# Fitting a minibinder to a helix-turn-helix protein

The starting design is an 88-residue minibinder that lays its first and third helices against a helix-turn-helix domain-containing protein from Eggerthellaceae. All structures here are computer models, and all effects on binding are predicted from them rather than measured.

Target sequence: MITLDAYKTQLGLNILRHRERTGMSLREFGLMAGVHPNQVTRIEHGRANPSLQTLYRIADALGVDICDLLPKGEHSARRDSGQEPNPFHYFL

Starting design: SEFAGLILSLLRGAMRDRGKSEEEVEAFAEEMRSVVERVVAKVEAGASSPEEKEEAAEKLRAPLKRLYRMWLRGASAEELKAFLKALA

Predicted complex (target, then binder):
């Protein structure tokens, strides 16, 4: 079972990777998403508990679905291990 | 406001993804600067209260996100230019 801390860390890394691909600074991304840059930093480092609204804003700004940012949980991994409905969507 | 700078930053990113040199990237950004400034100014016009400024900011976020999605799908420099000119 993934811990909450590990979950938040992986979520933050996913957001960081997507933001770095955009080339936007923390300030620029915060402006685009409507999220304070300090909060973006805290989220990227796994040190925040962002609201659903904040996650929605971040995902929308990155051009992805929220599920693309969420870490794969044990339940998702168990379902995917027996079936591969689409290999390009293996990591949601 | 900072939105004009952000739009130009996205245009630069799109040109870099197309393999343009830094010189070409900056030339495109400078070519588009006046159009971008008009887009932002048009939306921010008359916004004086904090609430009106936040409303204007939200209105600018939609075309920003669309511009980024156009970049992701490989939109040409001409398509990006046409999109922004239509908003100006």

On binder helix 1, F3 rests on target L31, and L6 sits among target M24, E28, L31 and M32. Beside them, E2 forms a salt bridge with target R27, and S9 hydrogen-bonds to target E28.

On binder helix 3, R61, K65 and Y68 all lie against target M32. R61 also hydrogen-bonds to the backbone of target L31. E58 forms a salt bridge with target R57, while K65 and R69 pair with target D60. This is the first working design, and each mutant is compared with the working design of the moment.

## The surface around target M32

Q: What does L6F+K65R do?

A: Predicted binding is weaker, so the working design stays. F6 touches the same residues as the leucine. R65 keeps the salt bridge to target D60 and adds a hydrogen bond to the backbone of target M32, but leaves target A61 and approaches the positive target R57. Repulsion or the bulkier ring could be responsible.

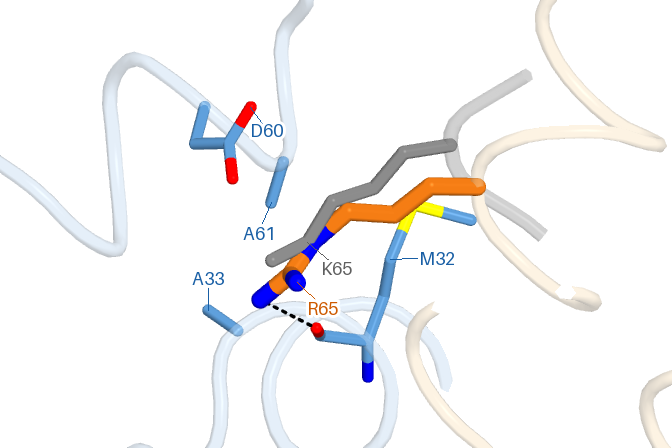
K65R, with the old side chain in gray, the new one in orange, and target M32, A33, D60 and A61 in blue. Each close-up shows one of several predicted models, with close polar atoms joined by dashes; the description keeps to bonds found in a majority of the models.

Q: How does L10Y+K65L fare?

A: Predicted affinity is much lower, and the mutant cannot be placed reliably on the target. Leucine cannot replace the salt bridge from K65 to target D60, and tyrosine adds bulk where L10 only grazes target M24. Either change may matter.

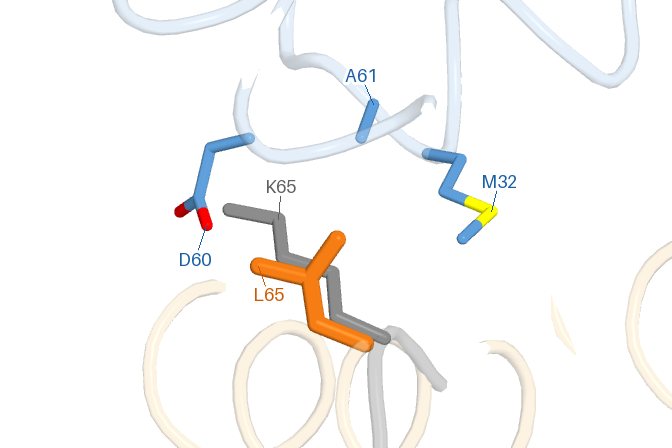
K65L laid onto the working design's pose, with target M32, D60 and A61.

Q: What happens with Y68H+L72W?

A: The modelled interaction gets much weaker. H68 keeps the tyrosine's contacts with target T22 and M32 but loses target L62. Position 72 trades a glancing touch on target L62 for packing against target R21. Losing nonpolar cover on that leucine is one possible cause.

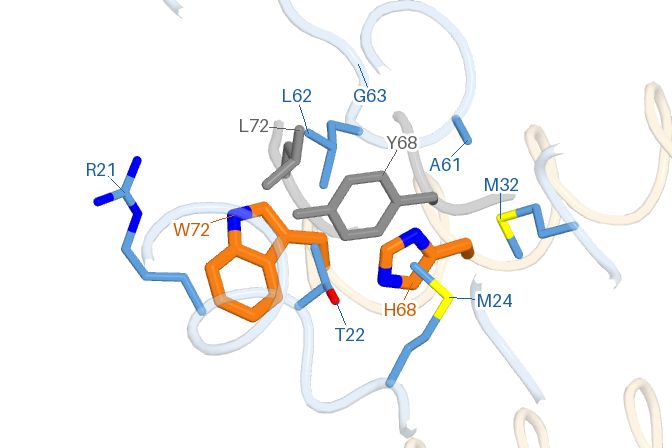
Y68H+L72W among target residues including R21, T22, M32 and L62.

Q: What about G13L+Y68L?

A: Predicted binding is stronger, and both mutations enter the working design. Where glycine has no steady contact, L13 reaches target G23. L68 gives up target T22 but holds target M32 and L62, and binder L10 now meets target M32 too. A broader nonpolar surface plausibly helps, though this mutant cannot divide the credit.

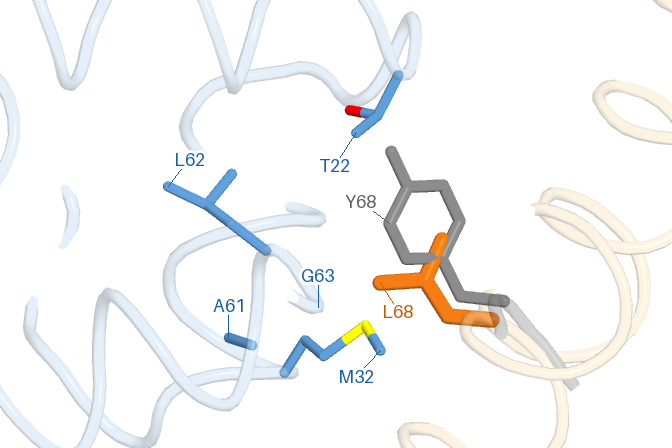
Y68L beside target T22, M32, A61, L62 and G63.

## The charged rim and helix 3

Q: What is the effect of E2L?

A: It is expected to reduce affinity sharply. The salt bridge to target R27 disappears, and the leucine merely brushes target L31. This edge of the site seems to need a charge partner more than extra hydrocarbon.

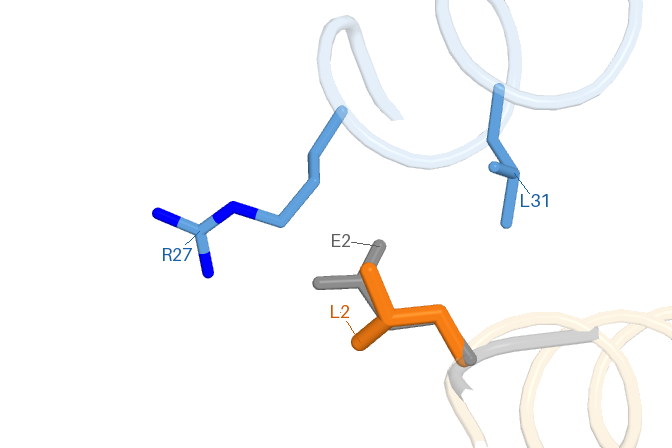
E2L with target R27 and L31.

Q: How does I7L+A62E compare?

A: Predicted affinity is higher, and both mutations are carried forward. Position 7 has no steady target contact before or after. E62 replaces an alanine that also has none, and puts a negative charge near the negative target D60, which would ordinarily be unfavorable. The contacts do not explain this gain.

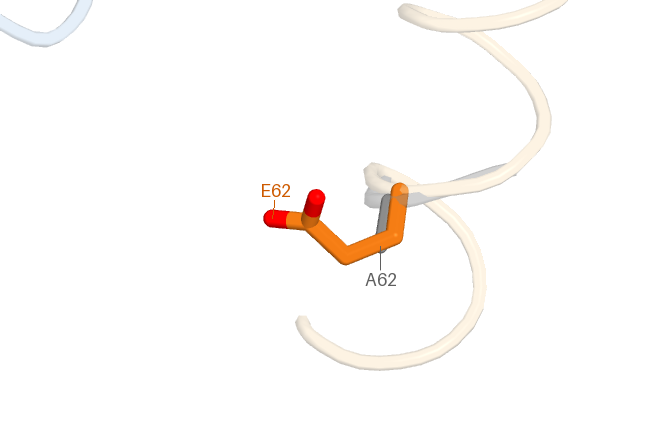
A62E, with no target residue close enough to be drawn.

Q: What does L68F do?

A: The modelled interaction gets weaker. The ring keeps target M32 and L62 and adds target T22, but other contacts go: binder L10 with target M32, binder L13 with target M24, and binder R69 with target G63. A larger side chain here may gain locally while lifting its neighbors off the surface.

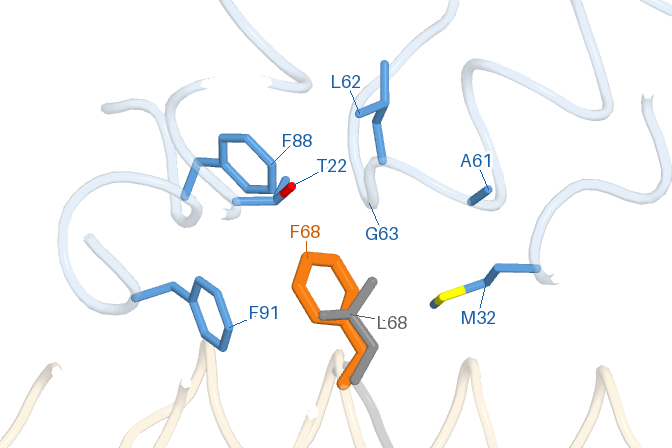
L68F among target residues including T22, M32, L62 and G63.

Q: What follows from L64I+K65R?

A: Predicted binding is far weaker, with no dependable bound arrangement. In the working design, both L64 and K65 lean on target M32, and K65 pairs with target D60. K65R has now appeared in two weaker mutants, which casts suspicion on it without isolating it.

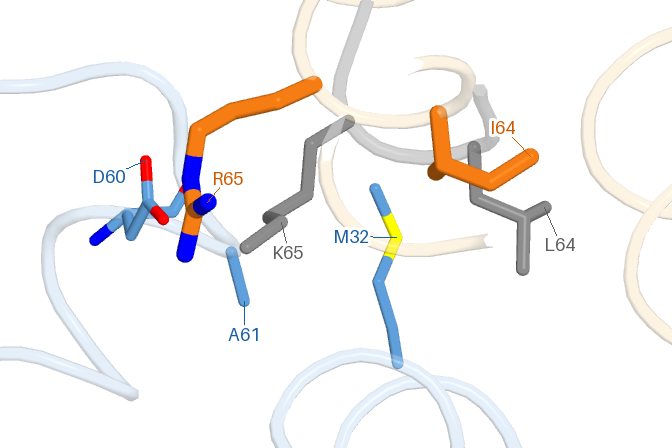
L64I+K65R overlaid on the working design's pose, with target M32, D60 and A61.

Q: And E2L+L72F?

A: Predicted affinity is far lower, and the binder's placement is uncertain. L72 only skims target L62, and what phenylalanine does there is unknown. Losing the salt bridge to target R27 may be enough, since E2L is costly alone.

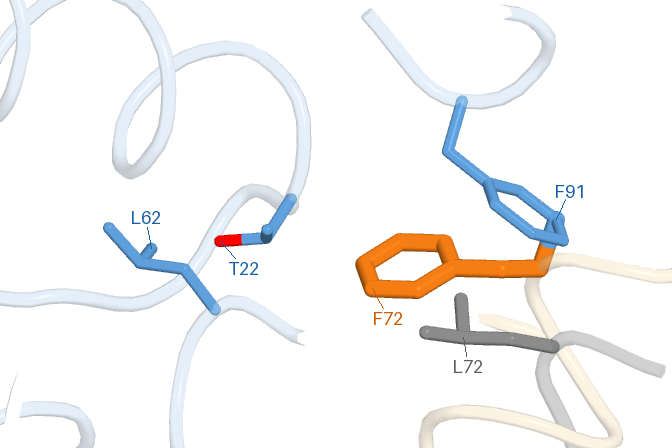
L72F near target T22, L62 and F91.

Q: How does E2L+R61V turn out?

A: The pair is expected to reduce affinity greatly, and no trustworthy complex emerges. The partner for target R27 is gone again, and a valine side chain cannot make R61's hydrogen bond to the backbone of target L31. With E2L present, the valine's own effect cannot be judged.

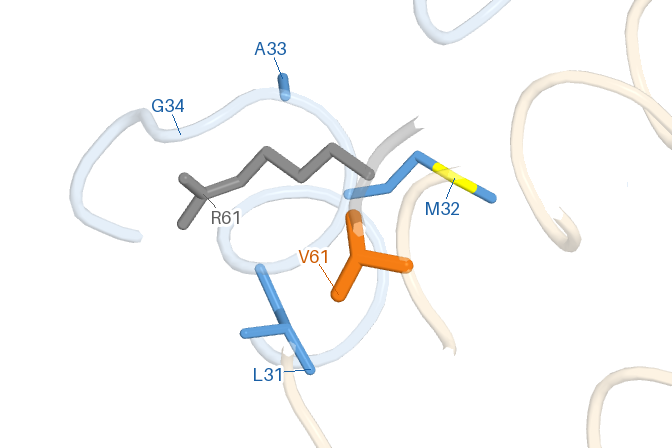
R61V with target L31, M32, A33 and G34.

## Helix 1 and the residues facing target L31

Q: What happens with L13G+V35T?

A: The modelled interaction gets far weaker. Glycine gives up L13's packing on target G23 and M24, while position 35, on binder helix 2, has no steady contact either way. Binder E58 also loses its salt bridge to target R57, and binder R61 is no longer near that arginine. L13 may help seat the whole binder, although V35T could contribute to the loss.

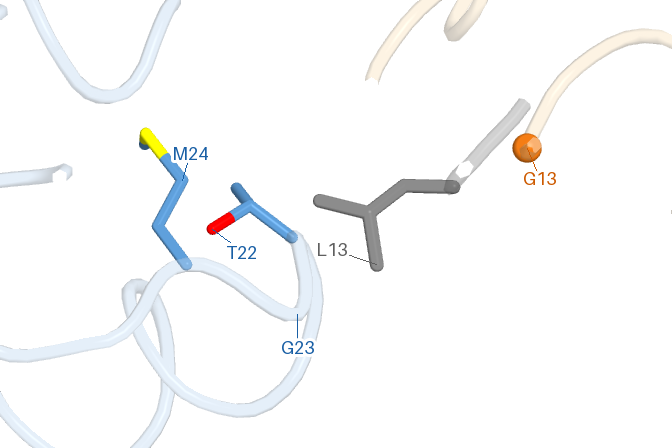
L13G beside target T22, G23 and M24.

Q: What is the result of L10F+L64V?

A: Predicted binding is much weaker, and the mutant finds no convincing position. Both original leucines touch target M32, and L10 also covers target M24. The ring may crowd that patch, or valine, which suits helices less well, may unsettle helix 3.

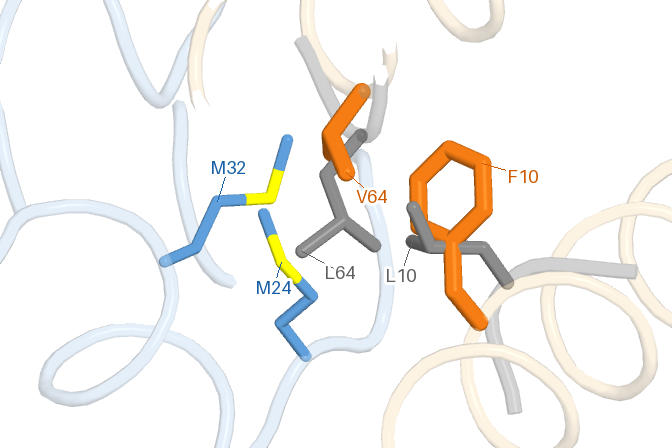
L10F+L64V placed on the working design's pose, with target M24 and M32.

Q: How does L6K+R61M fare?

A: Predicted affinity is much lower, leaving the bound geometry unresolved. Lysine brings a charge to where L6 packs against target E28, L31 and M32, a largely nonpolar spot despite the glutamate. Methionine cannot supply R61's hydrogen bond. Both are plausible costs.

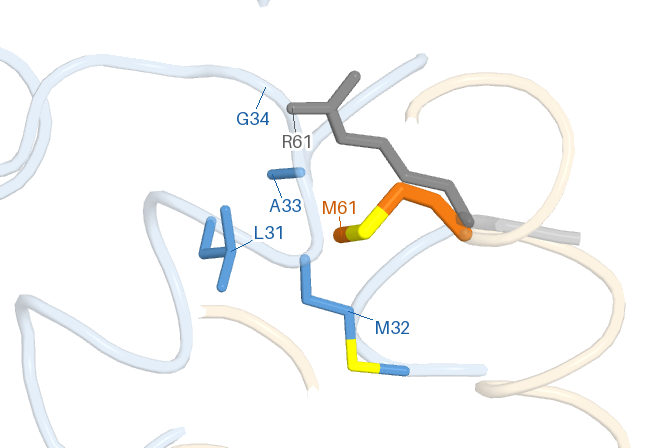
R61M laid onto the working design's pose, with target L31, M32, A33 and G34.

Q: What does R61N do?

A: It is expected to reduce affinity steeply, and no reliable pose results. Asparagine removes the like charge near target R57 and can donate hydrogen bonds. It is probably too short, however, to lie along target M32 and reach the backbone of target L31 as arginine does.

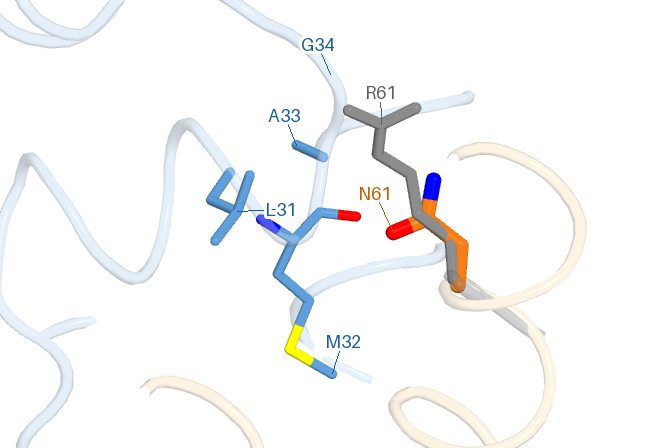
R61N overlaid on the working design's pose, beside target L31 through G34.

Q: What about L6F on its own?

A: Predicted binding is far weaker, and the modelling cannot settle how the binder sits. L6 fits against target E28, L31 and M32, where a rigid, flat ring may lack room. Being hydrophobic is apparently not enough at this position.

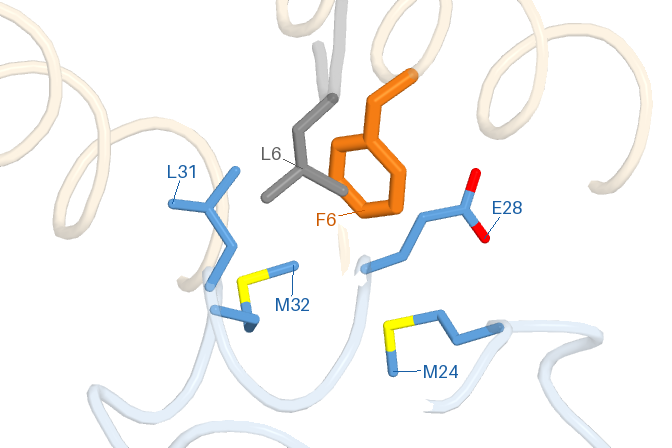
L6F with target M24, E28, L31 and M32.

## Along the face of helix 3

Q: How does R69M compare?

A: The modelled interaction gets much weaker, with no well-defined placement. R69 forms a salt bridge with target D60, hydrogen-bonds to its backbone and rests on target G63. Methionine is long and flexible but makes neither polar interaction, suggesting that the charged tip matters.

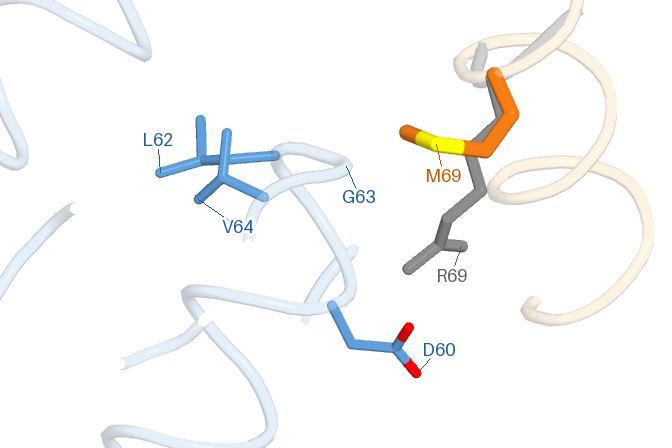
R69M placed on the working design's pose, with target D60, L62, G63 and V64.

Q: What follows from R61S?

A: Predicted affinity is far lower, and the complex is again uncertain. Serine is unlikely to reproduce arginine's hydrogen bond to target L31 or its packing on target M32. As with asparagine, polarity without reach seems insufficient.

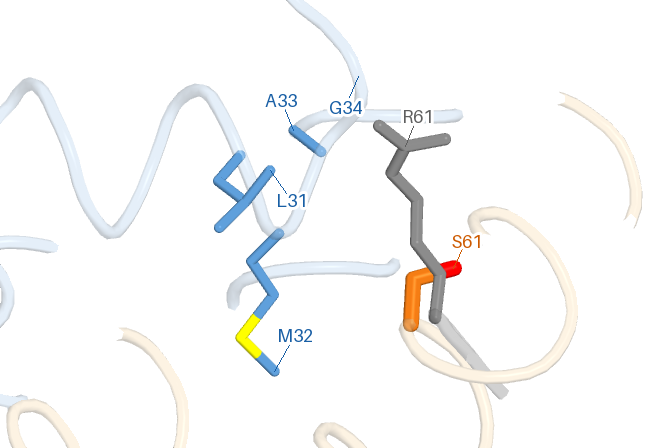
R61S laid onto the working design's pose, near target L31 through G34.

Q: What is the effect of L64A?

A: It is expected to enhance affinity, and it joins the working design. L64 presses on target M32, whereas alanine hardly reaches it, so added contact is not the explanation. A small, helix-favoring residue may let its neighbors settle around the methionine. Isoleucine and valine, tried here only in paired mutants, are bulkier than alanine and less suited to helices.

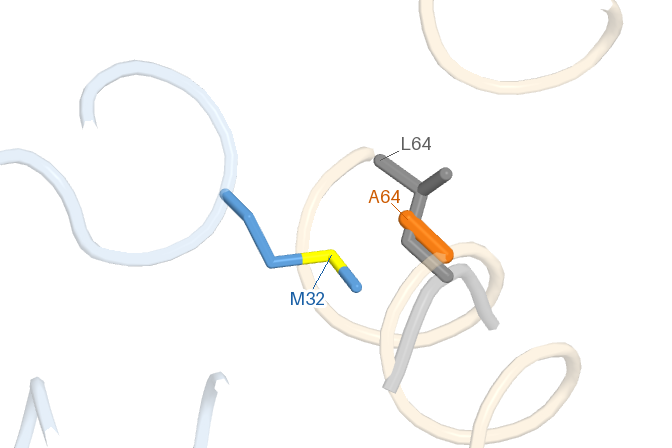
L64A next to target M32.

Q: What happens with E2I+L68I?

A: Predicted binding is much weaker, with no credible bound pose, so neither mutation is kept. E2 pairs with target R27 and now also rests on target L31, and isoleucine cannot keep the charge pairing. That loss echoes E2L, but altered branching where L68 meets target M32 and L62 may also count.

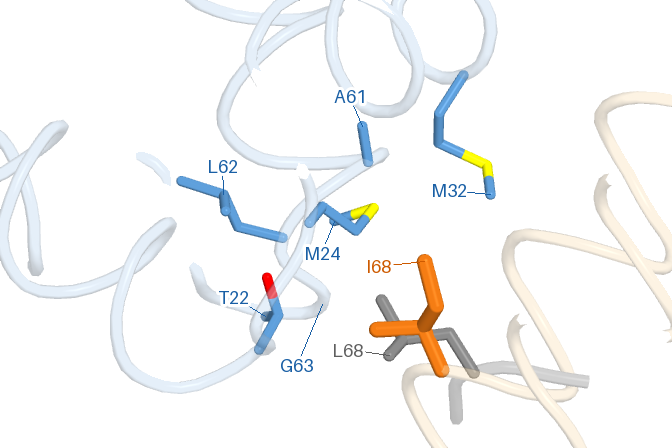
L68I among target residues including T22, M24, M32 and L62.

## The interface as a whole

The best design carries I7L+G13L+A62E+L64A+Y68L. Its predicted binding is far stronger than that of the starting design, and its interface, in which binder W71 also rests on target T22, is modelled with confidence.

Final design: SEFAGLLLSLLRLAMRDRGKSEEEVEAFAEEMRSVVERVVAKVEAGASSPEEKEEAAEKLREPAKRLLRMWLRGASAEELKAFLKALA

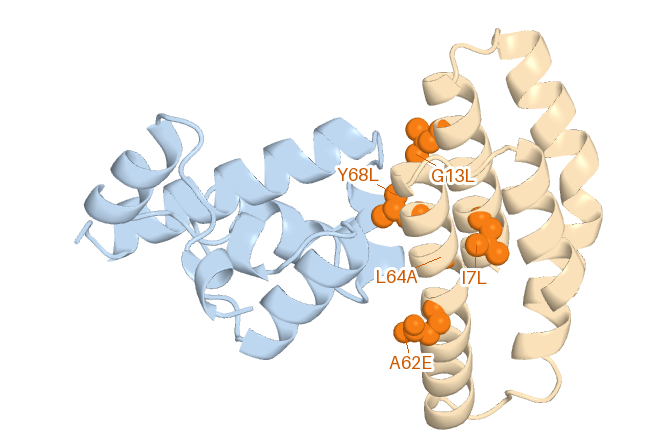
The final complex, with the target in pale blue, the binder in pale orange, and side chains that differ from the start as orange spheres.

The predictions favor a nonpolar patch centered on target M32. Binder leucines at 6, 10 and 68 surround that methionine, L13 extends the patch to target G23 and M24, and F3 covers target L31. Alanine is preferred to leucine at binder position 64. L7 and E62 help as a pair, for reasons the contacts leave open.

Around the patch, the predictions favor an acidic residue at binder position 2 for target R27, a long arginine at 61 for the backbone of target L31, and another arginine at 69 for target D60. Binder K65 also pairs with target D60 and seems worth keeping, though it is never changed alone. Binder F3, S9 and E58 make contacts in the final model but are untested.

The clearest things to avoid, by these predictions, are phenylalanine in place of leucine at binder positions 6 and 68, short side chains at 61, and nonpolar replacements for the charges at 2 and 69.